The target was the SHOCT domain-containing protein from Oscillospiraceae.

Target sequence: MYYANKAQFDKKAKKILKIALRYGVIKSEDEVNVILCSNVFSDTNNCALCTDNAVILGRRKVGVLFFADIYDLSTITSIAYQKCDLSIVLGGGETVKIGIAADPAHYTDFISYVLAKIKPQGVASPSVSVADEIRKFKELLDLGAITEDEYNAKKKDLLGL

Starting minibinder sequence: NPPPPYRAVAVTDKKGRRYYLEYDPDEEEEFDEEEIDERLADLPPEVRRAAKAMIREYRRRRQ

Backbone model:
Amino acid sequence: MYYANKAQFDKKAKKILKIALRYGVIKSEDEVNVILCSNVFSDTNNCALCTDNAVILGRRKVGVLFFADIYDLSTITSIAYQKCDLSIVLGGGETVKIGIAADPAHYTDFISYVLAKIKPQGVASPSVSVADEIRKFKELLDLGAITEDEYNAKKKDLLGL
Amino acid sequence: NPPPPYRAVAVTDKKGRRYYLEYDPDEEEEFDEEEIDERLADLPPEVRRAAKAMIREYRRRRQ
Repeated sequence: MYYANKAQFDKKAKKILKIALRYGVIKSEDEVNVILCSNVFSDTNNCALCTDNAVILGRRKVGVLFFADIYDLSTITSIAYQKCDLSIVLGGGETVKIGIAADPAHYTDFISYVLAKIKPQGVASPSVSVADEIRKFKELLDLGAITEDEYNAKKKDLLGL
Repeated sequence: NPPPPYRAVAVTDKKGRRYYLEYDPDEEEEFDEEEIDERLADLPPEVRRAAKAMIREYRRRRQ
């Protein structure tokens, strides 16, 4: 599903796609399945894109700079919005927020798409005991008892990825 | 098609987070230096420095 509102909003999405292509975050524009774009021309002219593997946040600053933040779907535990603020919660409990002035129906479609990719069978909300085990393995990494590769592999197993 | 002007950088902060910056030659905004500092204040110092350098270079070439 692909939301293209107006030429000026399509232009912002194209700029974020260009950055994502240039730095190898995506291999083609066809990887982008859904876009949430701002429908107003203001300082909150941000966008969000979802591929099979990631959510990409496009931010404009000072009118002339565009930033791309990339979040692997495997790191996202929940997604929601309030008014025009999209919120993504990551596996460590960190929340990422972005302001996107979009219609509630477009927010609902984007969020529903992302939630469907975060499958309940493989990505249940971490229980307290799963979160405790991840913290224990992080402590082992910090102590040098295990490598980062071992930590990441165990973390993936514990989260059902 | 003319070749695109590549005014892009990838910057990594001290915590390892990567920022992919691109300037938009089609956009024109008139922010003074105080306003630019406020709008970039939430960025790590390395990223903020790179962003300000891009803005400064863009404004120079526009003249």

All structures and binding effects described here were computed predictions, and none was measured experimentally.

The first candidate introduced p.Arg39Gln into the first helix of the starting binder, which could not be placed reliably on the target, leaving any contacts of Arg39 unknown. Following the substitution, predicted binding was enhanced, and the candidate became the template, the design on which further changes were made. Gln39 made a backbone hydrogen bond to target Lys61, lay against target Val62 and hydrogen-bonded to that valine's backbone. Removing a positive charge beside the lysine may have helped.

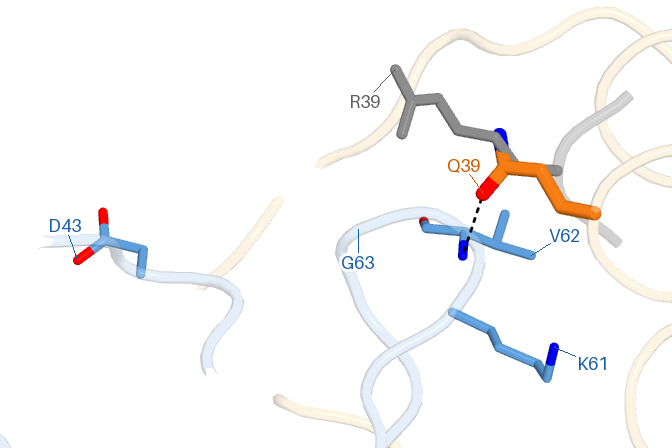
Close-up of p.Arg39Gln with target Lys61, Val62 and Gly63, showing the old side chain in gray, the new one in orange and target residues in blue. Each close-up shows one of several predicted models, with close polar atoms joined by dashes; the description keeps to bonds found in a majority of the models.

The substitution p.Leu43Tyr replaced a loop leucine that rested on target Lys61 and Phe67. The modelled interaction benefited, and the change was kept. Tyr43 still met Phe67, and both touched and hydrogen-bonded to target Arg59 and Asp69, while binder Arg18 gained a salt bridge to target Asp72. Tyrosine probably suited this mixed patch by offering a ring to the phenylalanine and a hydroxyl to the charged residues.

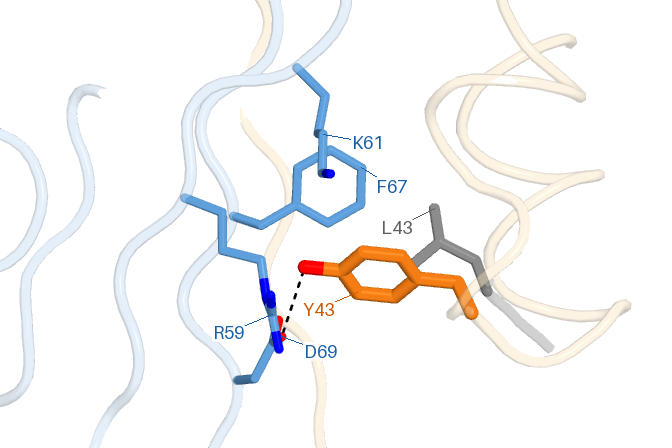
The site of p.Leu43Tyr, with target Arg59, Lys61, Phe67 and Asp69.

In the binder's second strand, p.Tyr20Phe was combined with p.Leu21Arg. Tyr20 had contacted target Ile19, Tyr23, Val25 and Ile70 and paired its backbone with target Ala68; Leu21 had leaned on target Phe67. The predicted effect on binding was strongly unfavorable, and the template stood. No reliable complex emerged, so contacts could not explain the result. Forcing a charge against Phe67 was a plausible cause, but neither substitution was tested alone.

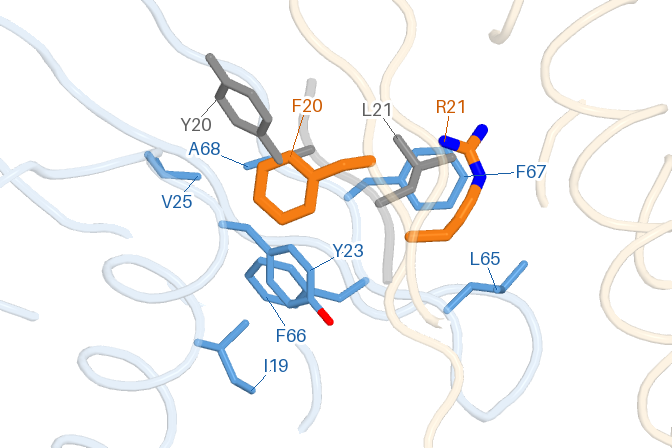
View of p.Tyr20Phe and p.Leu21Arg, with target Ile19, Tyr23, Val25, Phe67 and Ala68.

Next, p.Tyr19His and p.Tyr20Glu replaced neighboring tyrosines, the first lying against target Asp69 and the second in that hydrophobic patch around target Ile70. Together they were predicted to make a much looser binder and were dropped. His19 hydrogen-bonded to Asp69, while Glu20 kept the backbone pairing but lost target Ile19 and Val25. A carboxylate in nonpolar surroundings was probably costly, although the histidine may have contributed.

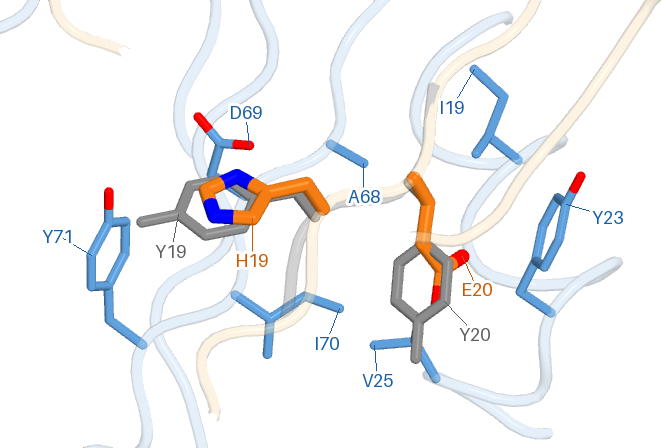
View of p.Tyr19His and p.Tyr20Glu, with target Ile19, Tyr23, Val25, Asp69 and Ile70.

In the first strand, p.Ala8Ser changed an alanine that only grazed target Tyr23. Following the substitution, computed binding was enhanced, and serine entered the template. Ser8 hydrogen-bonded to that tyrosine through both side chain and backbone, and binder Val9 added a backbone hydrogen bond to it. A small polar group apparently helped anchor the strand.

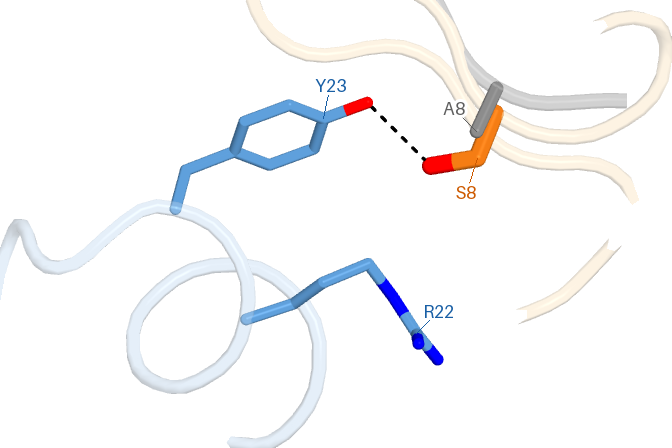
Close-up of p.Ala8Ser beside target Arg22 and Tyr23.

Two loop substitutions followed, p.Asp32Glu and p.Tyr43Leu. Asp32 had no lasting partner, whereas Tyr43 engaged target Arg59, Phe67 and Asp69. The predicted interaction suffered greatly, and neither was kept. Glu32 remained unengaged, and Leu43 settled on target Lys61 and Phe67 without the tyrosine's hydrogen bonds. Their loss was the likelier cause, given the earlier single substitution at this position.

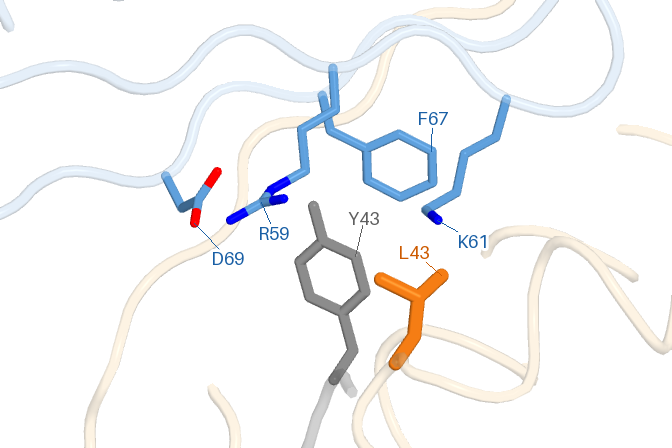
The site of p.Tyr43Leu, with target Arg59, Lys61, Phe67 and Asp69.

Another candidate paired p.Val9Gln with p.Tyr20Ile. Val9 reached target Tyr23 through its backbone, and Tyr20 occupied the hydrophobic patch. The computed call on binding was favorable, and both were carried forward. Gln9 preserved the backbone bond; Ile20 held target Ile19, Tyr23, Ala68 and Ile70 but released Val25. Binder Asp24 also gained a salt bridge to target Arg60. The patch seemed to accept an aliphatic side chain, though the gain could not be assigned to either substitution.

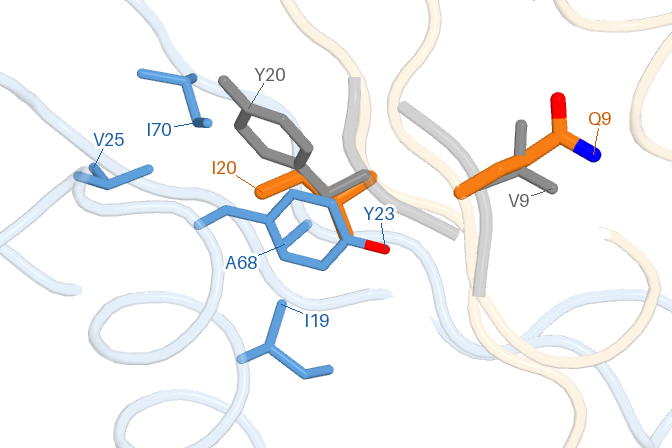
View of p.Val9Gln and p.Tyr20Ile, with target Ile19, Tyr23, Val25, Ala68 and Ile70.

The pair p.Arg18Leu and p.Glu27Lys altered a strand arginine that touched target Ile70 and paired with its backbone, and a loop glutamate that brushed target Arg60, Gly63 and Val64. The result was expected to be a tighter binder and became the template. Leu18 retained the Ile70 contacts and Lys27 settled on Val64, while binder Glu29 and Met54 reached target Val62 and Leu65, respectively. Better nonpolar packing at either site could have accounted for the gain.

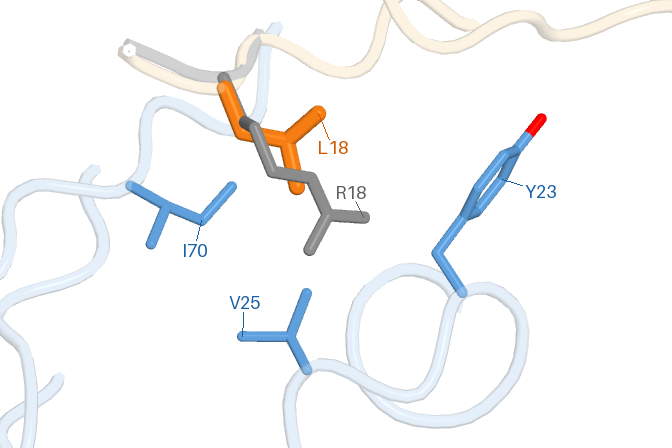
Close-up of p.Arg18Leu with target Tyr23, Val25 and Ile70.

Tested alone, p.Tyr19His replaced the strand tyrosine lying against target Asp69. Following the substitution, predicted binding was reduced, so tyrosine stayed. His19 kept the contact and added a hydrogen bond, but binder Glu29 and Met54 lost their packing on the target. The extra bond apparently did not compensate for the smaller ring or those distant losses.

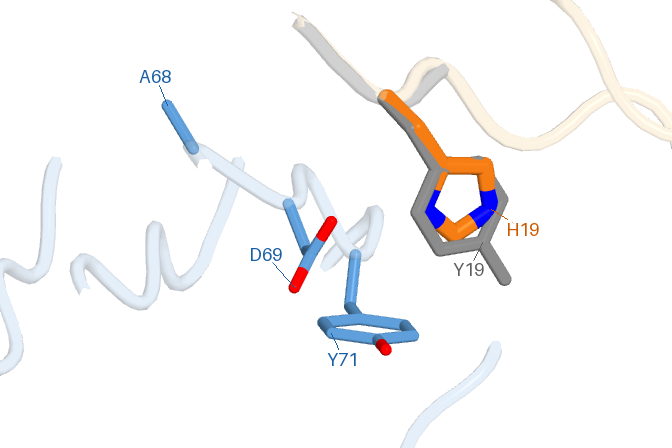
The site of p.Tyr19His, with target Ala68, Asp69 and Tyr71.

With p.Tyr19Leu, the same partner of target Asp69 became aliphatic. The modelled interaction suffered badly, and the candidate was set aside. Leu19 still touched Asp69, although binder Glu29 and Leu40 came away from target Val62. Together with the histidine result, this suggested a preference for a large aromatic ring, which the local contacts did not explain.

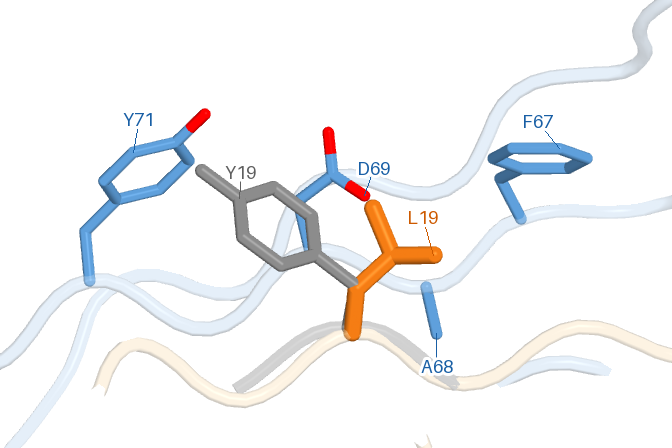
The site of p.Tyr19Leu, with target Phe67, Ala68, Asp69 and Tyr71.

The substitutions p.Tyr23His and p.Glu29Lys came together. The binder's own Tyr23, in the second strand, rested on target Val64 and Leu65, and its loop residue Glu29 on target Val62 and Val64. The predicted effect was unfavorable, and the template was retained. His23 kept both partners, but Lys29 only skimmed the surface and binder Met54 lost Leu65. Thinner packing here, from either change, may have been responsible.

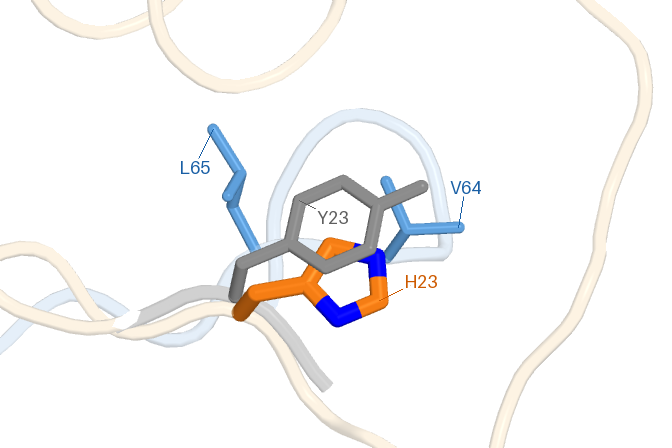
Close-up of p.Tyr23His beside target Val64 and Leu65.

Next came p.Lys27Ile and p.Gln39Asp, at the lysine lying on target Val64 and the glutamine bonded to target Lys61 and Val62. They were predicted to make a looser binder and were not adopted. Ile27 moved to target Arg60, and binder Glu29 lost both valines. Asp39 kept the glutamine's contacts and added a salt bridge to Lys61, which apparently could not offset the altered loop packing or the cost of desolvating a charge.

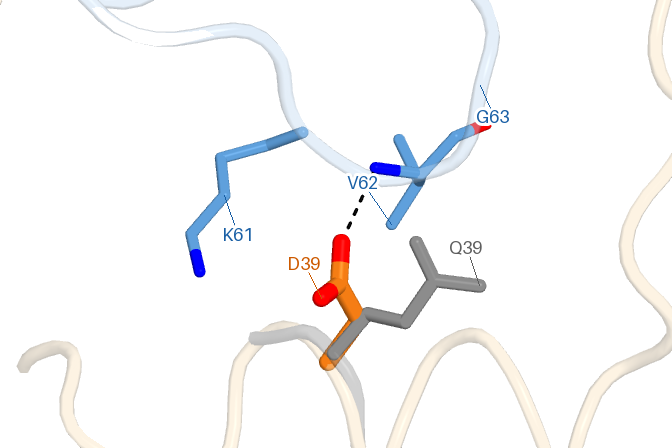
View of p.Gln39Asp, with target Lys61, Val62 and Gly63.

Two starting residues returned with p.Ile20Tyr and p.Tyr43Leu. Ile20 had nestled among target Ile19, Tyr23 and Ile70, and Tyr43 had bonded to target Arg59 and Asp69. Following the pair, computed binding was sharply reduced, and the template stood. Tyr20 shifted onto target Val25 and Ala68, Leu43 made no hydrogen bonds, and binder Ser8 and Gln9 lost theirs to target Tyr23. Two anchoring regions thus seemed disturbed, with each substitution's share unresolved.

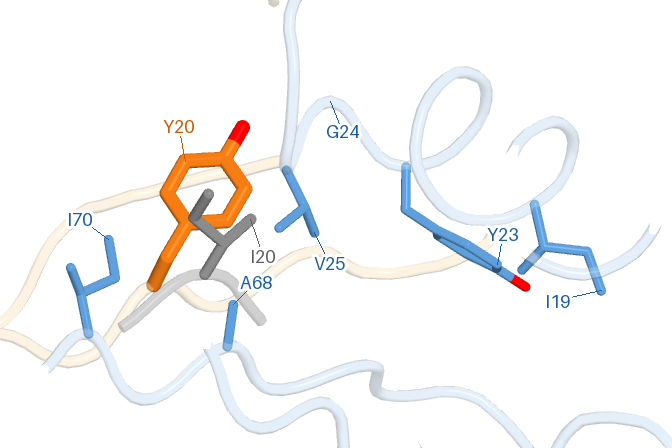
Close-up of p.Ile20Tyr with target Ile19, Tyr23, Val25, Ala68 and Ile70.

In the second helix, p.Ile55Val shortened a side chain that spanned target Val62 and Leu65. The predicted interaction suffered, so isoleucine remained. Val55 reached only Leu65, and binder Glu29 and Leu40 also lost Val62. One extra carbon probably helped hold this hydrophobic cluster together.

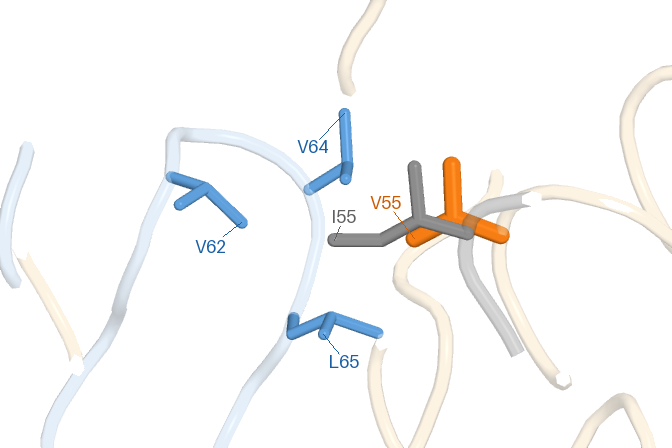
The site of p.Ile55Val, with target Val62, Val64 and Leu65.

On its own, p.Tyr43Leu replaced the tyrosine that bonded to target Arg59 and Asp69 and lay against target Lys61 and Phe67. The computed call was strongly unfavorable, and the change was discarded. Leu43 retained only Lys61 and Phe67. This substitution was therefore enough for a large loss, probably because leucine could not satisfy the charged pair.

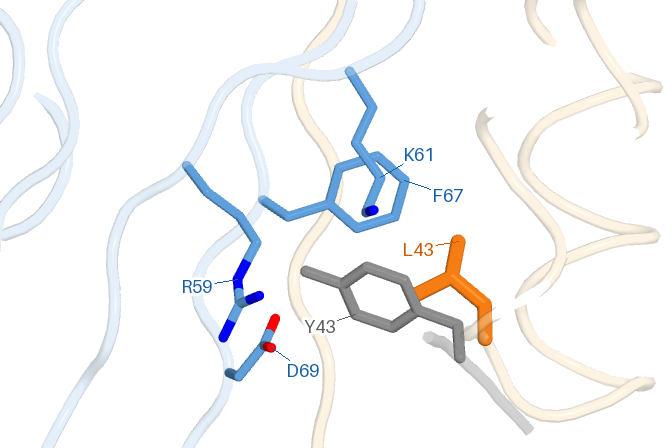
Close-up of p.Tyr43Leu with target Arg59, Lys61, Phe67 and Asp69.

The substitution p.Val47Trp enlarged a second-helix residue that sat against target Phe67. It was predicted to make a far looser binder, and valine was kept. The candidate had no dependable placement, so its contacts were unknown. The indole may have been too bulky for a space where binder Leu21, Leu40 and Tyr43 already surrounded Phe67.

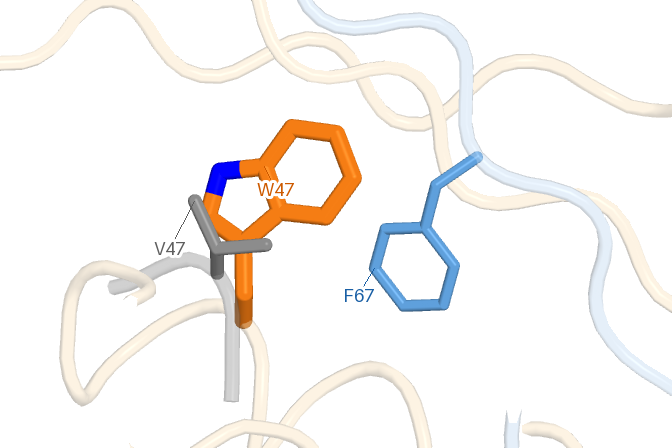
View of p.Val47Trp beside target Phe67, with the variant laid onto the template's pose.

A further candidate joined p.Ser8Leu to p.Asp24Ile. Ser8 had hydrogen-bonded to target Arg22 and Tyr23; loop residue Asp24 had a salt bridge to target Arg60 and backbone pairing with target Val64. Following these substitutions, modelled binding was greatly reduced, and both were dropped. The backbone bonds survived, with Leu8 touching target Ile19, Arg22 and Tyr23, and Ile24 touching target Lys15 and Phe66. Taken together, the new packing seemed a poor trade for the polar side-chain interactions.

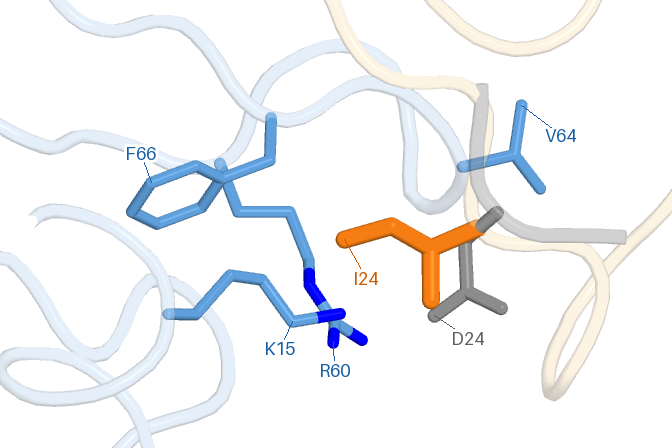
The site of p.Asp24Ile, with target Lys15, Arg60, Val64 and Phe66.

With p.Glu28Ile, a loop glutamate in marginal contact with target Val64 became hydrophobic. The predicted interaction suffered, leaving the template unchanged. Ile28 found no stable partner, while binder Glu29 and Ile55 lost target Val62, and binder Met54 lost target Leu65. The cost was perhaps indirect, through a change in the loop's shape.

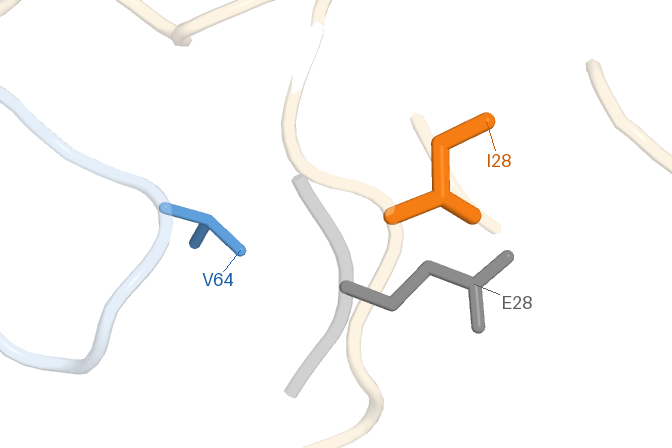
Close-up of p.Glu28Ile near target Val64.

The substitution p.Tyr43Phe removed only the hydroxyl from the tyrosine bonded to target Arg59 and Asp69. Its predicted effect on binding was strongly unfavorable, and tyrosine was retained. Phe43 lay against target Arg59, Lys61 and Phe67 but lost the hydrogen bonds and all contact with Asp69. With the ring preserved, this pointed to the hydroxyl as the decisive group.

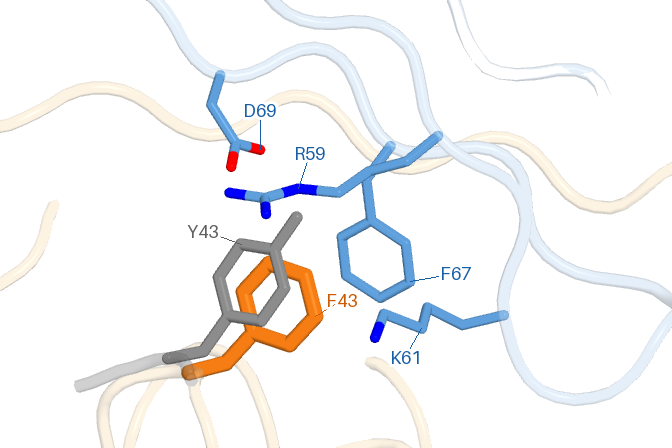
View of p.Tyr43Phe, with target Arg59, Lys61, Phe67 and Asp69.

The best design overall carried p.Ala8Ser, p.Val9Gln, p.Arg18Leu, p.Tyr20Ile, p.Glu27Lys, p.Arg39Gln and p.Leu43Tyr. It had a confidently modelled interface and was predicted to bind far better than the starting binder.

Final sequence: NPPPPYRSQAVTDKKGRLYILEYDPDKEEEFDEEEIDEQLADYPPEVRRAAKAMIREYRRRRQ

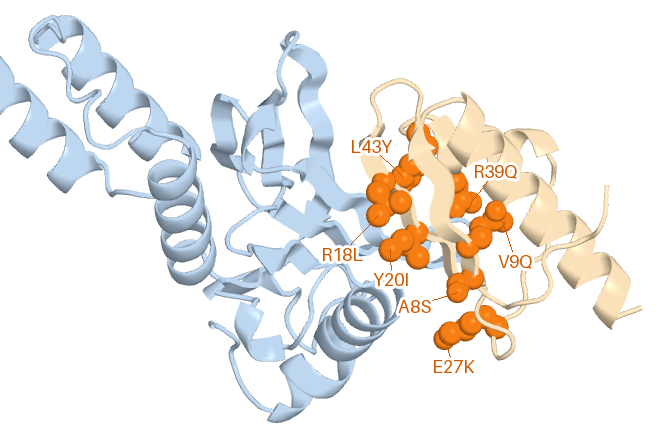
The whole final complex, with the target in pale blue, the binder in pale orange and side chains that differ from the start as orange spheres.

The predictions favored a binder that paired its backbone at positions 18, 20, 22 and 24 with target Ile70, Ala68, Phe66 and Val64. The clearest side-chain preference was tyrosine at binder position 43, with its ring on target Phe67 and its hydroxyl engaging target Arg59 and Asp69. Single substitutions also supported serine at 8 beside target Tyr23, tyrosine at 19 against target Asp69, glutamine over arginine at 39 beside target Lys61, compact valine at 47, and isoleucine at 55 across target Val62 and Leu65.

Paired substitutions gave weaker support to aliphatic residues at binder positions 18, 20 and 21, facing target Ile70 and Phe67, and to aspartate at 24 opposite target Arg60. The predictions argued against removing the hydroxyl at 43, crowding position 47, shortening 55 or placing isoleucine at the marginal position 28, and more tentatively against charges at 20 or 21. Candidates that gained a hydrogen bond or salt bridge while giving up packing around target Val62 and Val64 sometimes fared worse, so the predictions favored preserving that packing alongside the polar anchors.